An antibody that recognizes this site has to satisfy two kinds of chemistry at once. The surface is mostly helical, with a greasy strip of phenylalanine, alanine, valine and proline. Around that strip sit charged side chains of both signs, arginines close beside glutamates and an aspartate. Greasy groups need partners that cover them, while charged and polar groups need partners that replace the water they give up. The target is a glutathione S-transferase from Pseudomonadota, possibly just one domain of it. Everything here, structures and outcomes alike, is computed by a prediction model; nobody has measured binding.

Target sequence: MARIGAPPAARDDVVHAVHERIAFCWAHMDSRLSPGSYLLGDALTVLDLYVTVVSRFGPWRARFCEVAPRMAPVVRRVDNEPRLQAFWRERFALE

The binder is an antibody Fv, a heavy-chain and a light-chain variable domain, with each chain numbered sequentially from its first residue.

Starting design: VH: QVQLQQPGAELVKPGASVKLSCKASGYTFTIYRMNWVKQRPGQGLEWIGNIFPLNGMVNYNERFKSKATLTVDTSSSTAYMQLSSLTSDDSAVYYCARISMGDGRNDYWGQGTLVTVSA VL: EIVMTQAAPSVPVTPGESVSISCRSSKSLVNDDGNTGLYWFLQRPGQSPQLLIYRVSNRASGVPDRFSGSGSGTAFTLRISRVEAEDVGVYYCLQILQAPYTFGAGTKLELK

Modelled complex:
């Protein structure tokens, strides 16, 4: 249905507009935070896991790190958490 | 539509400082990093650093950390780079650029400012 | 720091021929979301750099389909089929996986 109702270029414009709004939200969140080693301090919590996962959705991790410089080190730290490596490989094994 | 405007040239003396400008239009200035790139005549491209205009946070290439200072004025949608203690090695074209990240499909570059350091 | 290597400093080509330009990185450029942070730029004489290819294989807006990118991990190729006169310039690969962002040294495409 989307293939019939909208040409690829018009669909891409809508996706980019949504991604820009999401990036603005990430930037706004980041401007309000003062993380320690993790978002809420020195301990890993479920919030760190949630944000780390969400940061991989569109407009993708590179854009998240661009607009969220305070959260970026945290999501990278959580990516590399030894206890979570099997989980990350399973969740993001597709290449 | 998206434009980055830079002055064409700056002539400066050794030991002085210069503040290069990059005026942005046609997009939401505050949520895209502004990159700065150096190119000596006949040479390749070197990334100097970037700045996130919303909060002024910078990333510097270590080689330029004592040379360049990046700032923004969000009210005028203008990014600045100050180069200090100029020497002949600083003679180059300096570009500002919005380089696509994540979902991005395009980039935008200023025309570059030729900085000439001569006695 | 990720080192980007373009082994060929220049490539002579006759109009209408196809050419490939190589770029290698010192480290995998695959980022956390599975995308690969490898970009190709063209700088024509007297002009600013212009994005040709983003994320290895995606053409930027307005870039002709005779430009294509391929590769994975640490080895990447830009292919230009049916080279035209306006394709003359210096081609740079760029990694944007991590700061400091780094360019290859460039490969100059020359018509002969």
């Amino acid at each position: 249905m989307a293939r019939i109702g909208a040409p690829p270029a018009a669909r891409d414009d809508v996706v980019h507009a949504v991604h820009e709004r999401i990036a603005f939200c990430w930037a706004h969140m980041d401007s309000r935070l003062s993380p320690g080693s993790y978002l809420l301090g020195d301990a890993l919590t479920v919030l760190d896991l949630y944000v780390t996962v969400v940061s991989r959705f569109g407009p993708w991790r590179a854009r998240f790190c661009e607009v969220a410089p305070r959260m970026a080190p945290v999501v990278r730290r959580v990516d590399n958490e030894p206890r979570l490596q099997a989980f990350w490989r399973e969740r993001f094994a597709l290449e | 539509q998206v434009q980055l405007q830079q002055p064409g040239a700056e002539l400066v003396k050794p030991g002085a400082s210069v503040k290069l400008s990059c005026k942005a239009s046609g997009y939401t200035f505050t949520i895209y990093r502004m990159n700065w790139v150096k190119q000596r005549p006949g040479q390749g491209l070197e990334w100097i650093g970037n700045i996130f205009p919303l909060n002024g946070m910078v990333n510097y290439n270590e080689r330029f950390k004592s040379k360049a200072t990046l700032t923004v004025d969000t009210s005028s949608s203008t990014a600045y780079m100050q180069l200090s203690s100029l020497t002949s090695d600083d003679s180059a074209v300096y570009y500002c650029a919005r380089i696509s990240m994540g979902d991005g499909r395009n980039d935008y570059w200023g025309q570059g400012t030729l900085v000439t350091v001569s006695a | 720091e990720i080192v980007m290597t373009q082994a060929a400093p220049s490539v002579p080509v006759t109009p209408g021929e196809s050419v490939s330009i190589s770029c290698r990185s010192s480290k995998s450029l695959v980022n956390d979301d599975g995308n690969t942070g490898l970009y190709w730029f063209l700088q024509r004489p007297g002009q600013s750099p212009q994005l040709l290819i983003y994320r290895v294989s995606n053409r930027a807006s307005g870039v002709p389909d005779r430009f294509s990118g391929s590769g994975s991990g640490t080895a990447f190729t830009l292919r230009i089929s049916r080279v035209e006169a306006e394709d003359v310039g210096v081609y740079y690969c760029l990694q944007i996986l991590q700061a400091p962002y780094t360019f290859g040294a460039g490969t100059k495409l020359e018509l002969k």

In the starting model, heavy-chain Tyr32 in CDR-H1 packs on and hydrogen-bonds to the target's Glu20 and Arg63. Its neighbor Arg33 meets the target's Glu66. In CDR-H2, Phe52 covers the target's Ala27 and Val67, and Leu54 also rests on Ala27. On the light chain, Asp32 and Asp33 in CDR-L1 lie near the target's Arg61. This is the first working design, and each mutant below is compared with the working design of its moment.

The first substitution is heavy-chain L54F, in CDR-H2. The L54F variant is predicted to bind the target better, and it becomes the working design. Leu54 touches only the target's Ala27; Phe54 still covers Ala27 and also reaches Phe24 and His28. The likely reason is that a larger, aromatic side chain covers more of this greasy strip.

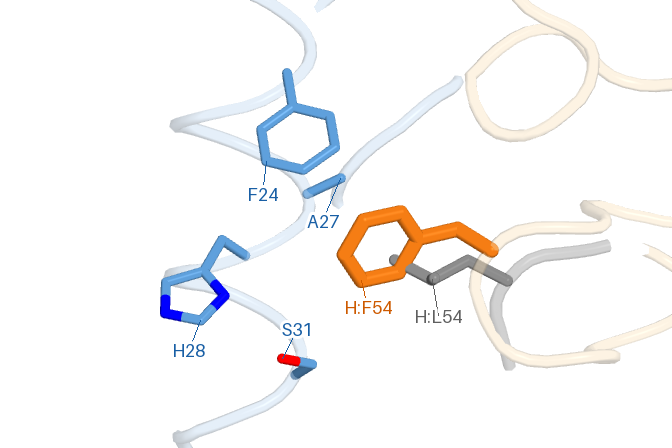
Heavy-chain L54F, with the old side chain in gray, the new one in orange and the target's Phe24, Ala27, His28 and Ser31 in blue. Here and below, any dashes link polar atoms that lie close in one sampled model; only those that persist from model to model count as bonds in the text.

The same position now takes heavy-chain F54Y, which adds a hydroxyl to the ring. For this mutation, the predicted binding call is unchanged relative to the working design, so Phe54 stays. Tyr54 keeps the contacts with the target's Phe24, Ala27 and His28, touches Ser31 and gains a hydrogen bond to His28. Perhaps that bond only repays what the hydroxyl loses by leaving water.

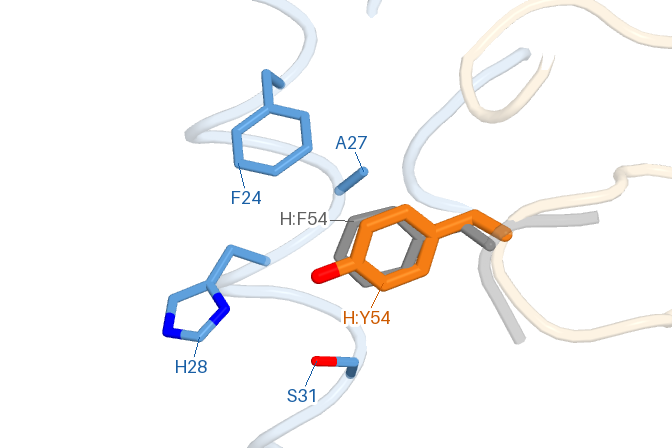
Heavy-chain F54Y beside the target's Phe24, Ala27, His28 and Ser31.

On the light chain, D33W swaps a small acid in CDR-L1 for a large aromatic. Introduced into this binder, D33W is predicted to be a setback for binding, and it is not kept. Asp33 packs on the target's Arg61. Trp33 turns to Arg56 and Asp79, with a hydrogen bond to Asp79, while neighboring light-chain Asp32 loses its salt bridge with Arg61 and its backbone hydrogen bond to Arg56. A plausible reading is that an arginine-rich corner favors negative charge, which tryptophan lacks.

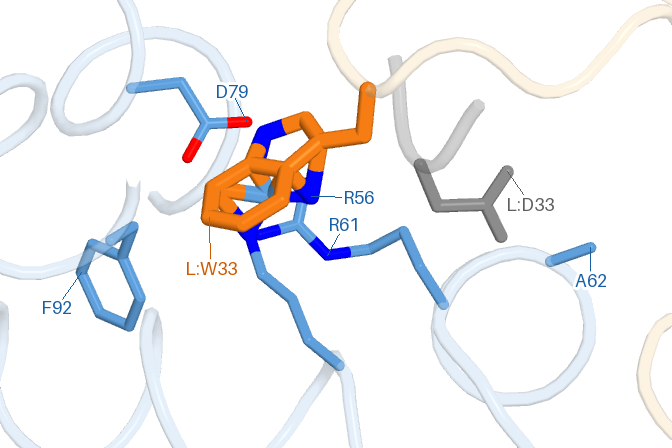
Light-chain D33W, with the target's Arg56, Arg61, Ala62, Asp79 and Phe92.

Back in CDR-H1, heavy-chain R33W replaces a long, positively charged side chain with a broad aromatic one. Binding-wise, the R33W variant is predicted to be improved, and it is carried forward with Phe54. Arg33 packs on the target's Glu66, and hydrogen bonds link the two through both the Arg33 side chain and backbone. Trp33 keeps only the side-chain bond to the Glu66 backbone. Nearby, heavy-chain Gly102 gains a backbone hydrogen bond to Glu66, while Thr28 and Asp103 lose contacts. This mixed exchange does not clearly explain the gain.

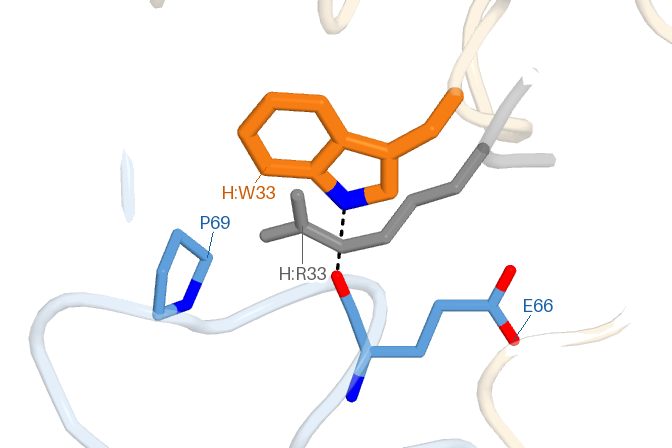
Heavy-chain R33W at the target's Glu66 and Pro69.

The next mutant carries two heavy-chain substitutions, Y32S in CDR-H1 and G102K in CDR-H3. Together they are predicted to make the antibody bind the target far worse, and the working design stands. Tyr32 packs on and hydrogen-bonds to the target's Glu20 and Arg63, whereas Ser32 merely grazes Arg63 and Glu66. Lys102 gives up the Gly102 backbone bond to Glu66 for faint contact with His19, Pro59 and Trp60. A new salt bridge from light-chain Asp32 to Arg76 does not rescue the prediction. Either substitution could be responsible.

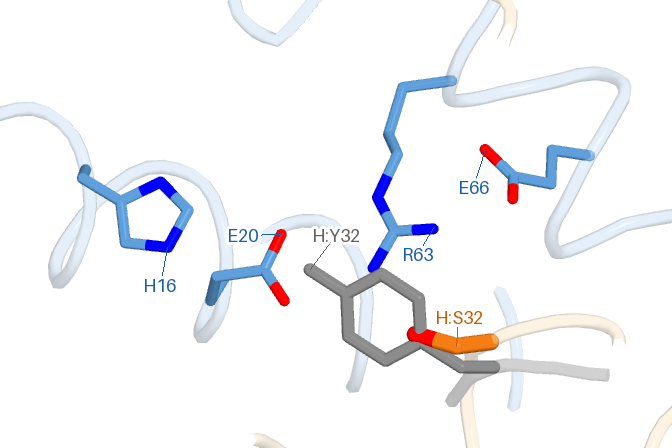
Heavy-chain Y32S near the target's His16, Glu20, Arg63 and Glu66.

Heavy-chain Y32T now changes position 32 alone. The predicted call for this mutation is strongly weakened binding relative to the working design, so Tyr32 remains. Thr32 has a hydroxyl but no ring, and it makes only slight contact with the target's Arg63 and Glu66. Thr28 picks up a hydrogen bond to Glu20, yet the Gly102 backbone bond to Glu66 disappears. The simplest inference is that threonine is too small to replace what tyrosine does here.

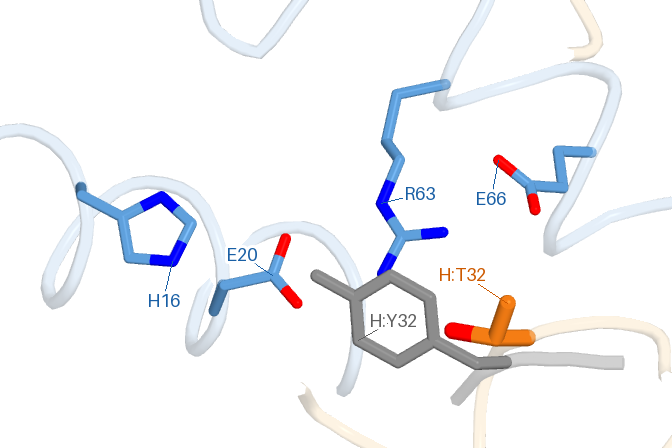
Heavy-chain Y32T near the target's His16, Glu20, Arg63 and Glu66.

Heavy-chain T30I, also in CDR-H1, trades a polar side chain for a greasy one. Introduced into this binder, T30I is predicted to be a neutral change for binding, and it is not adopted. Thr30 only brushes the target's Phe24, while Ile30 settles against it. Since heavy-chain Ile31 and Phe54 already cover Phe24, the extra greasy contact may add little.

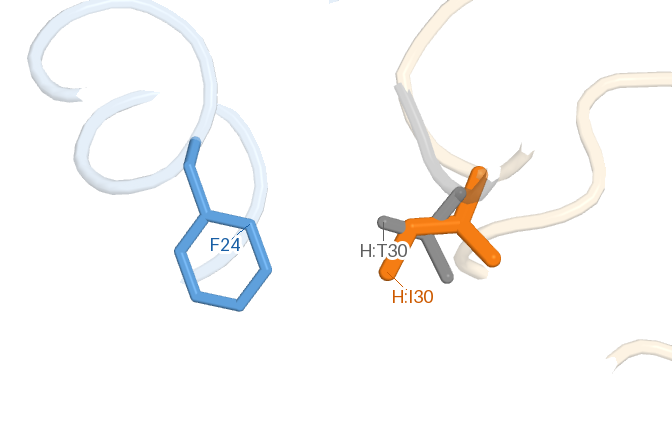
Heavy-chain T30I beside the target's Phe24.

Another pair follows on the heavy chain: I31V in CDR-H1 and F54W in CDR-H2. Binding-wise, the I31V and F54W variant is predicted to be severely impaired, and neither change is retained. Val31 loses the packing on the target's Glu20 but keeps Phe24 and the backbone hydrogen bond to Arg63. Trp54 keeps everything Phe54 touches and adds hydrogen bonds to Ser31 and to the Ala27 backbone. These contacts do not account for so large a drop, and the pair leaves its source unresolved.

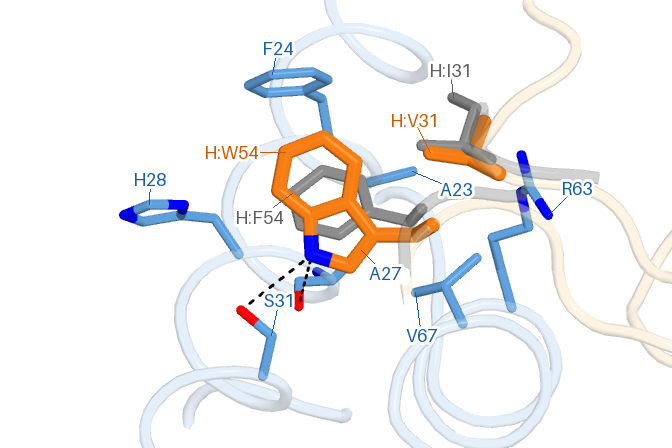
Heavy-chain F54W and I31V, with the target's Ala23, Phe24, Ala27, His28, Ser31, Arg63 and Val67.

Heavy-chain T28M sits at the start of CDR-H1. The T28M variant is predicted to bind the target about as well as the working design, which therefore stays as it is. Thr28 lightly touches the target's Glu20; Met28 leans on Phe24 instead. As with T30I, another greasy contact on Phe24 brings no predicted gain.

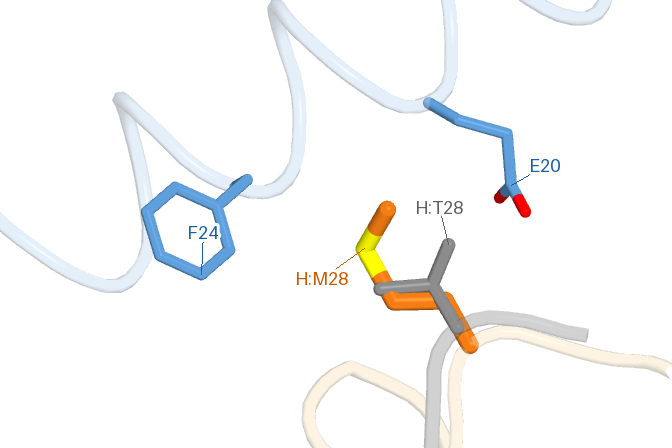
Heavy-chain T28M, with the target's Glu20 and Phe24.

Heavy-chain Y32F keeps the ring at position 32 and removes only its hydroxyl. For this mutation, the predicted binding call is weakened relative to the working design, though less severely than for Y32T, and Tyr32 is kept. Phe32 still packs on the target's Arg63, but the hydrogen bonds to Glu20 and Arg63 are gone, as is the packing on Glu20. A new Thr28 bond to Glu20 does not make up for this. The hydroxyl probably matters because it gives these charged residues a polar partner.

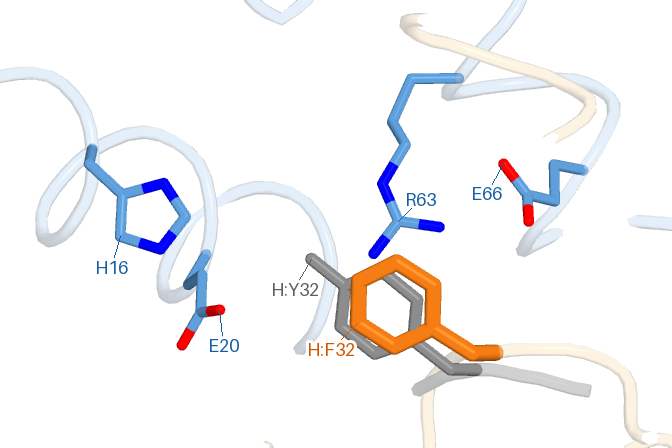
Heavy-chain Y32F near the target's His16, Glu20, Arg63 and Glu66.

Now one substitution falls on each chain: D103S in heavy-chain CDR-H3 and D32K in light-chain CDR-L1. Introduced together, they are predicted to be neutral for binding, and the working design does not change. Asp103 only skims the target's surface, whereas Ser103 packs on Arg63 and forms a backbone hydrogen bond to Glu66. Light-chain Asp32 is just within reach of Arg76, and Lys32 makes no steady contact. Little is lost in contacts, but the pair could also hide effects that cancel.

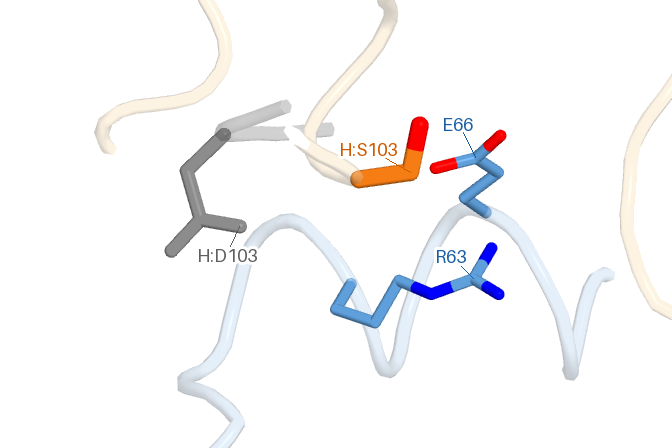
Heavy-chain D103S by the target's Arg63 and Glu66, with the old binder laid onto the new pose.

Heavy-chain Y32L and N55A come as a pair, in CDR-H1 and CDR-H2. Binding-wise, this variant is predicted to be badly impaired, and the working design is kept. The model settles on no reliable arrangement of the complex, so there are no new contacts to interpret. Leucine is greasy but has neither ring nor hydroxyl, which fits the other results at position 32. Still, Asn55, which lightly touches the target's Ser31 and Arg70, changes too, so the blame cannot be assigned.

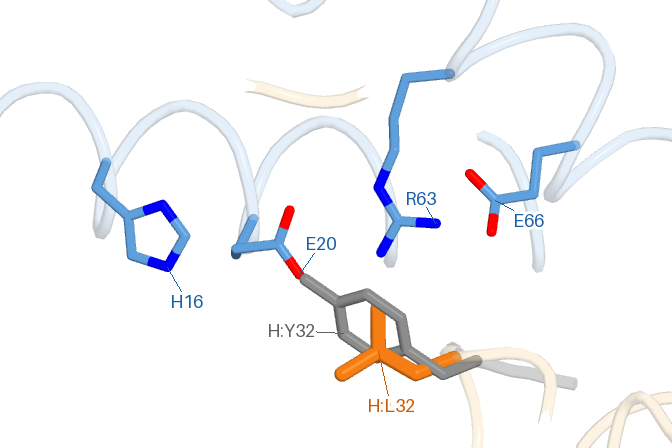
Heavy-chain Y32L near the target's His16, Glu20, Arg63 and Glu66.

The next mutant joins heavy-chain F52H, in CDR-H2, to light-chain D32P, in CDR-L1. It is predicted to bind the target far worse, and neither substitution is carried on. Phe52 packs on the target's Ala27 and Val67, a greasy spot where the more polar histidine may fit poorly. Again the model offers no trustworthy pose, and the light-chain proline could equally be at fault.

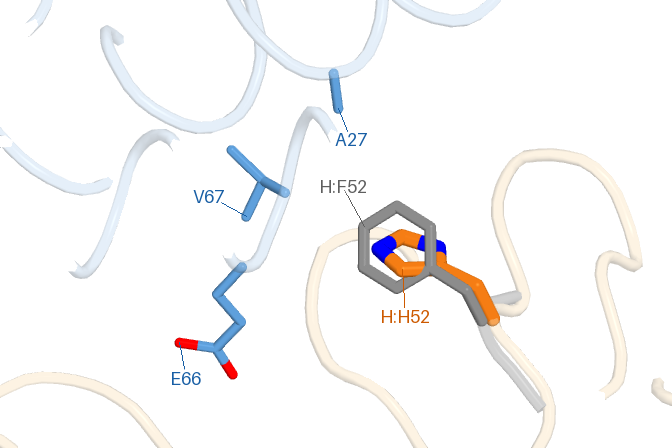
Heavy-chain F52H, laid onto the earlier design's pose, with the target's Ala27, Glu66 and Val67.

Heavy-chain F52L tests position 52 by itself. The predicted binding call for this mutation is unchanged relative to the working design, so Phe52 stays. Leu52 keeps the target's Val67 and exchanges Ala27 for Pro69. One greasy side chain replaces another on a greasy surface, which may be why little changes.

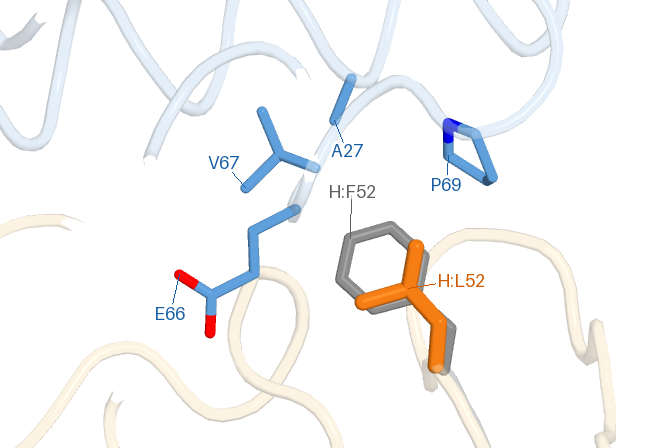
Heavy-chain F52L, with the target's Ala27, Glu66, Val67 and Pro69.

In CDR-H3, heavy-chain M101F and G104A arrive together. Introduced into this binder, the pair is predicted to be an improvement for binding, and both join the working design. Met101 packs on the target's Glu66; Phe101 packs on Ala62 and forms a backbone hydrogen bond to Glu66. Residue 104 has no steady contact before or after. Elsewhere, heavy-chain Ser100 gains a hydrogen bond to Glu66 and Thr28 one to Glu20, although Asp103 now sits uncomfortably near Glu20, like charge facing like. The added bonds may help, but the pair does not show which substitution matters.

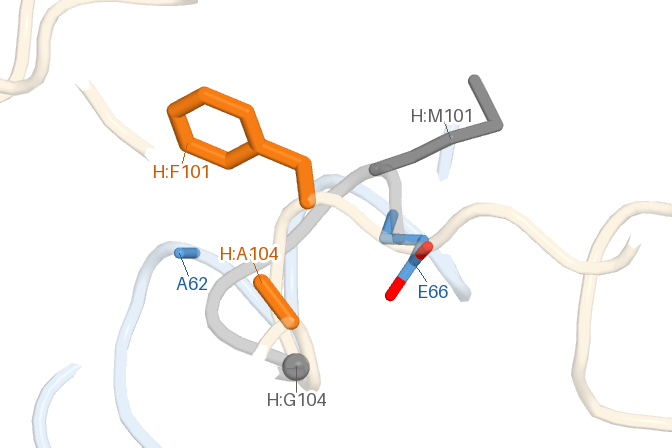
Heavy-chain M101F and G104A, with the target's Ala62 and Glu66.

The overall best design therefore carries heavy-chain L54F, R33W, M101F and G104A. It is predicted to bind far better than the starting design, with moderate confidence in the modelled interface.

Final design: VH: QVQLQQPGAELVKPGASVKLSCKASGYTFTIYWMNWVKQRPGQGLEWIGNIFPFNGMVNYNERFKSKATLTVDTSSSTAYMQLSSLTSDDSAVYYCARISFGDARNDYWGQGTLVTVSA VL: EIVMTQAAPSVPVTPGESVSISCRSSKSLVNDDGNTGLYWFLQRPGQSPQLLIYRVSNRASGVPDRFSGSGSGTAFTLRISRVEAEDVGVYYCLQILQAPYTFGAGTKLELK

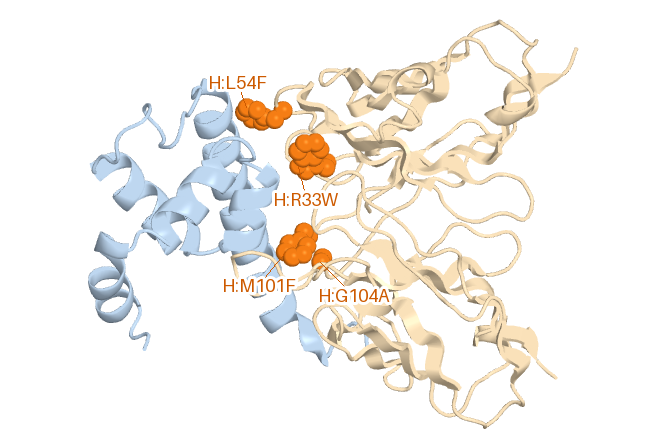
The whole final complex, with the target in pale blue, the binder in pale orange and the side chains that differ from the start as orange spheres.

What the predictions favor is an aromatic heavy-chain surface with polar groups at a few exact places. Position 32 is the clearest case: it wants tyrosine, both ring and hydroxyl, against the target's Glu20 and Arg63. Losing the hydroxyl costs binding in the model, and shrinking to threonine costs much more. Position 54 wants a phenylalanine over Phe24, Ala27 and His28; tyrosine is about as good, while tryptophan is seen only in a poor pair. Position 52 accepts phenylalanine or leucine against Val67, and histidine is doubtful because it was tried only alongside a light-chain proline. Position 33 favors tryptophan over arginine near Glu66, for reasons the contacts leave open.

In CDR-H3, phenylalanine at 101 with alanine at 104 is favored as a pair. On the light chain, aspartate at 33 suits the target's arginines better than tryptophan does; in the final model it forms salt bridges with Arg61 and Arg76. Things to avoid are small side chains at heavy-chain 32, loss of the acid at light-chain 33, and the expectation that more grease on Phe24 will help, since T30I and T28M both leave predicted binding unchanged.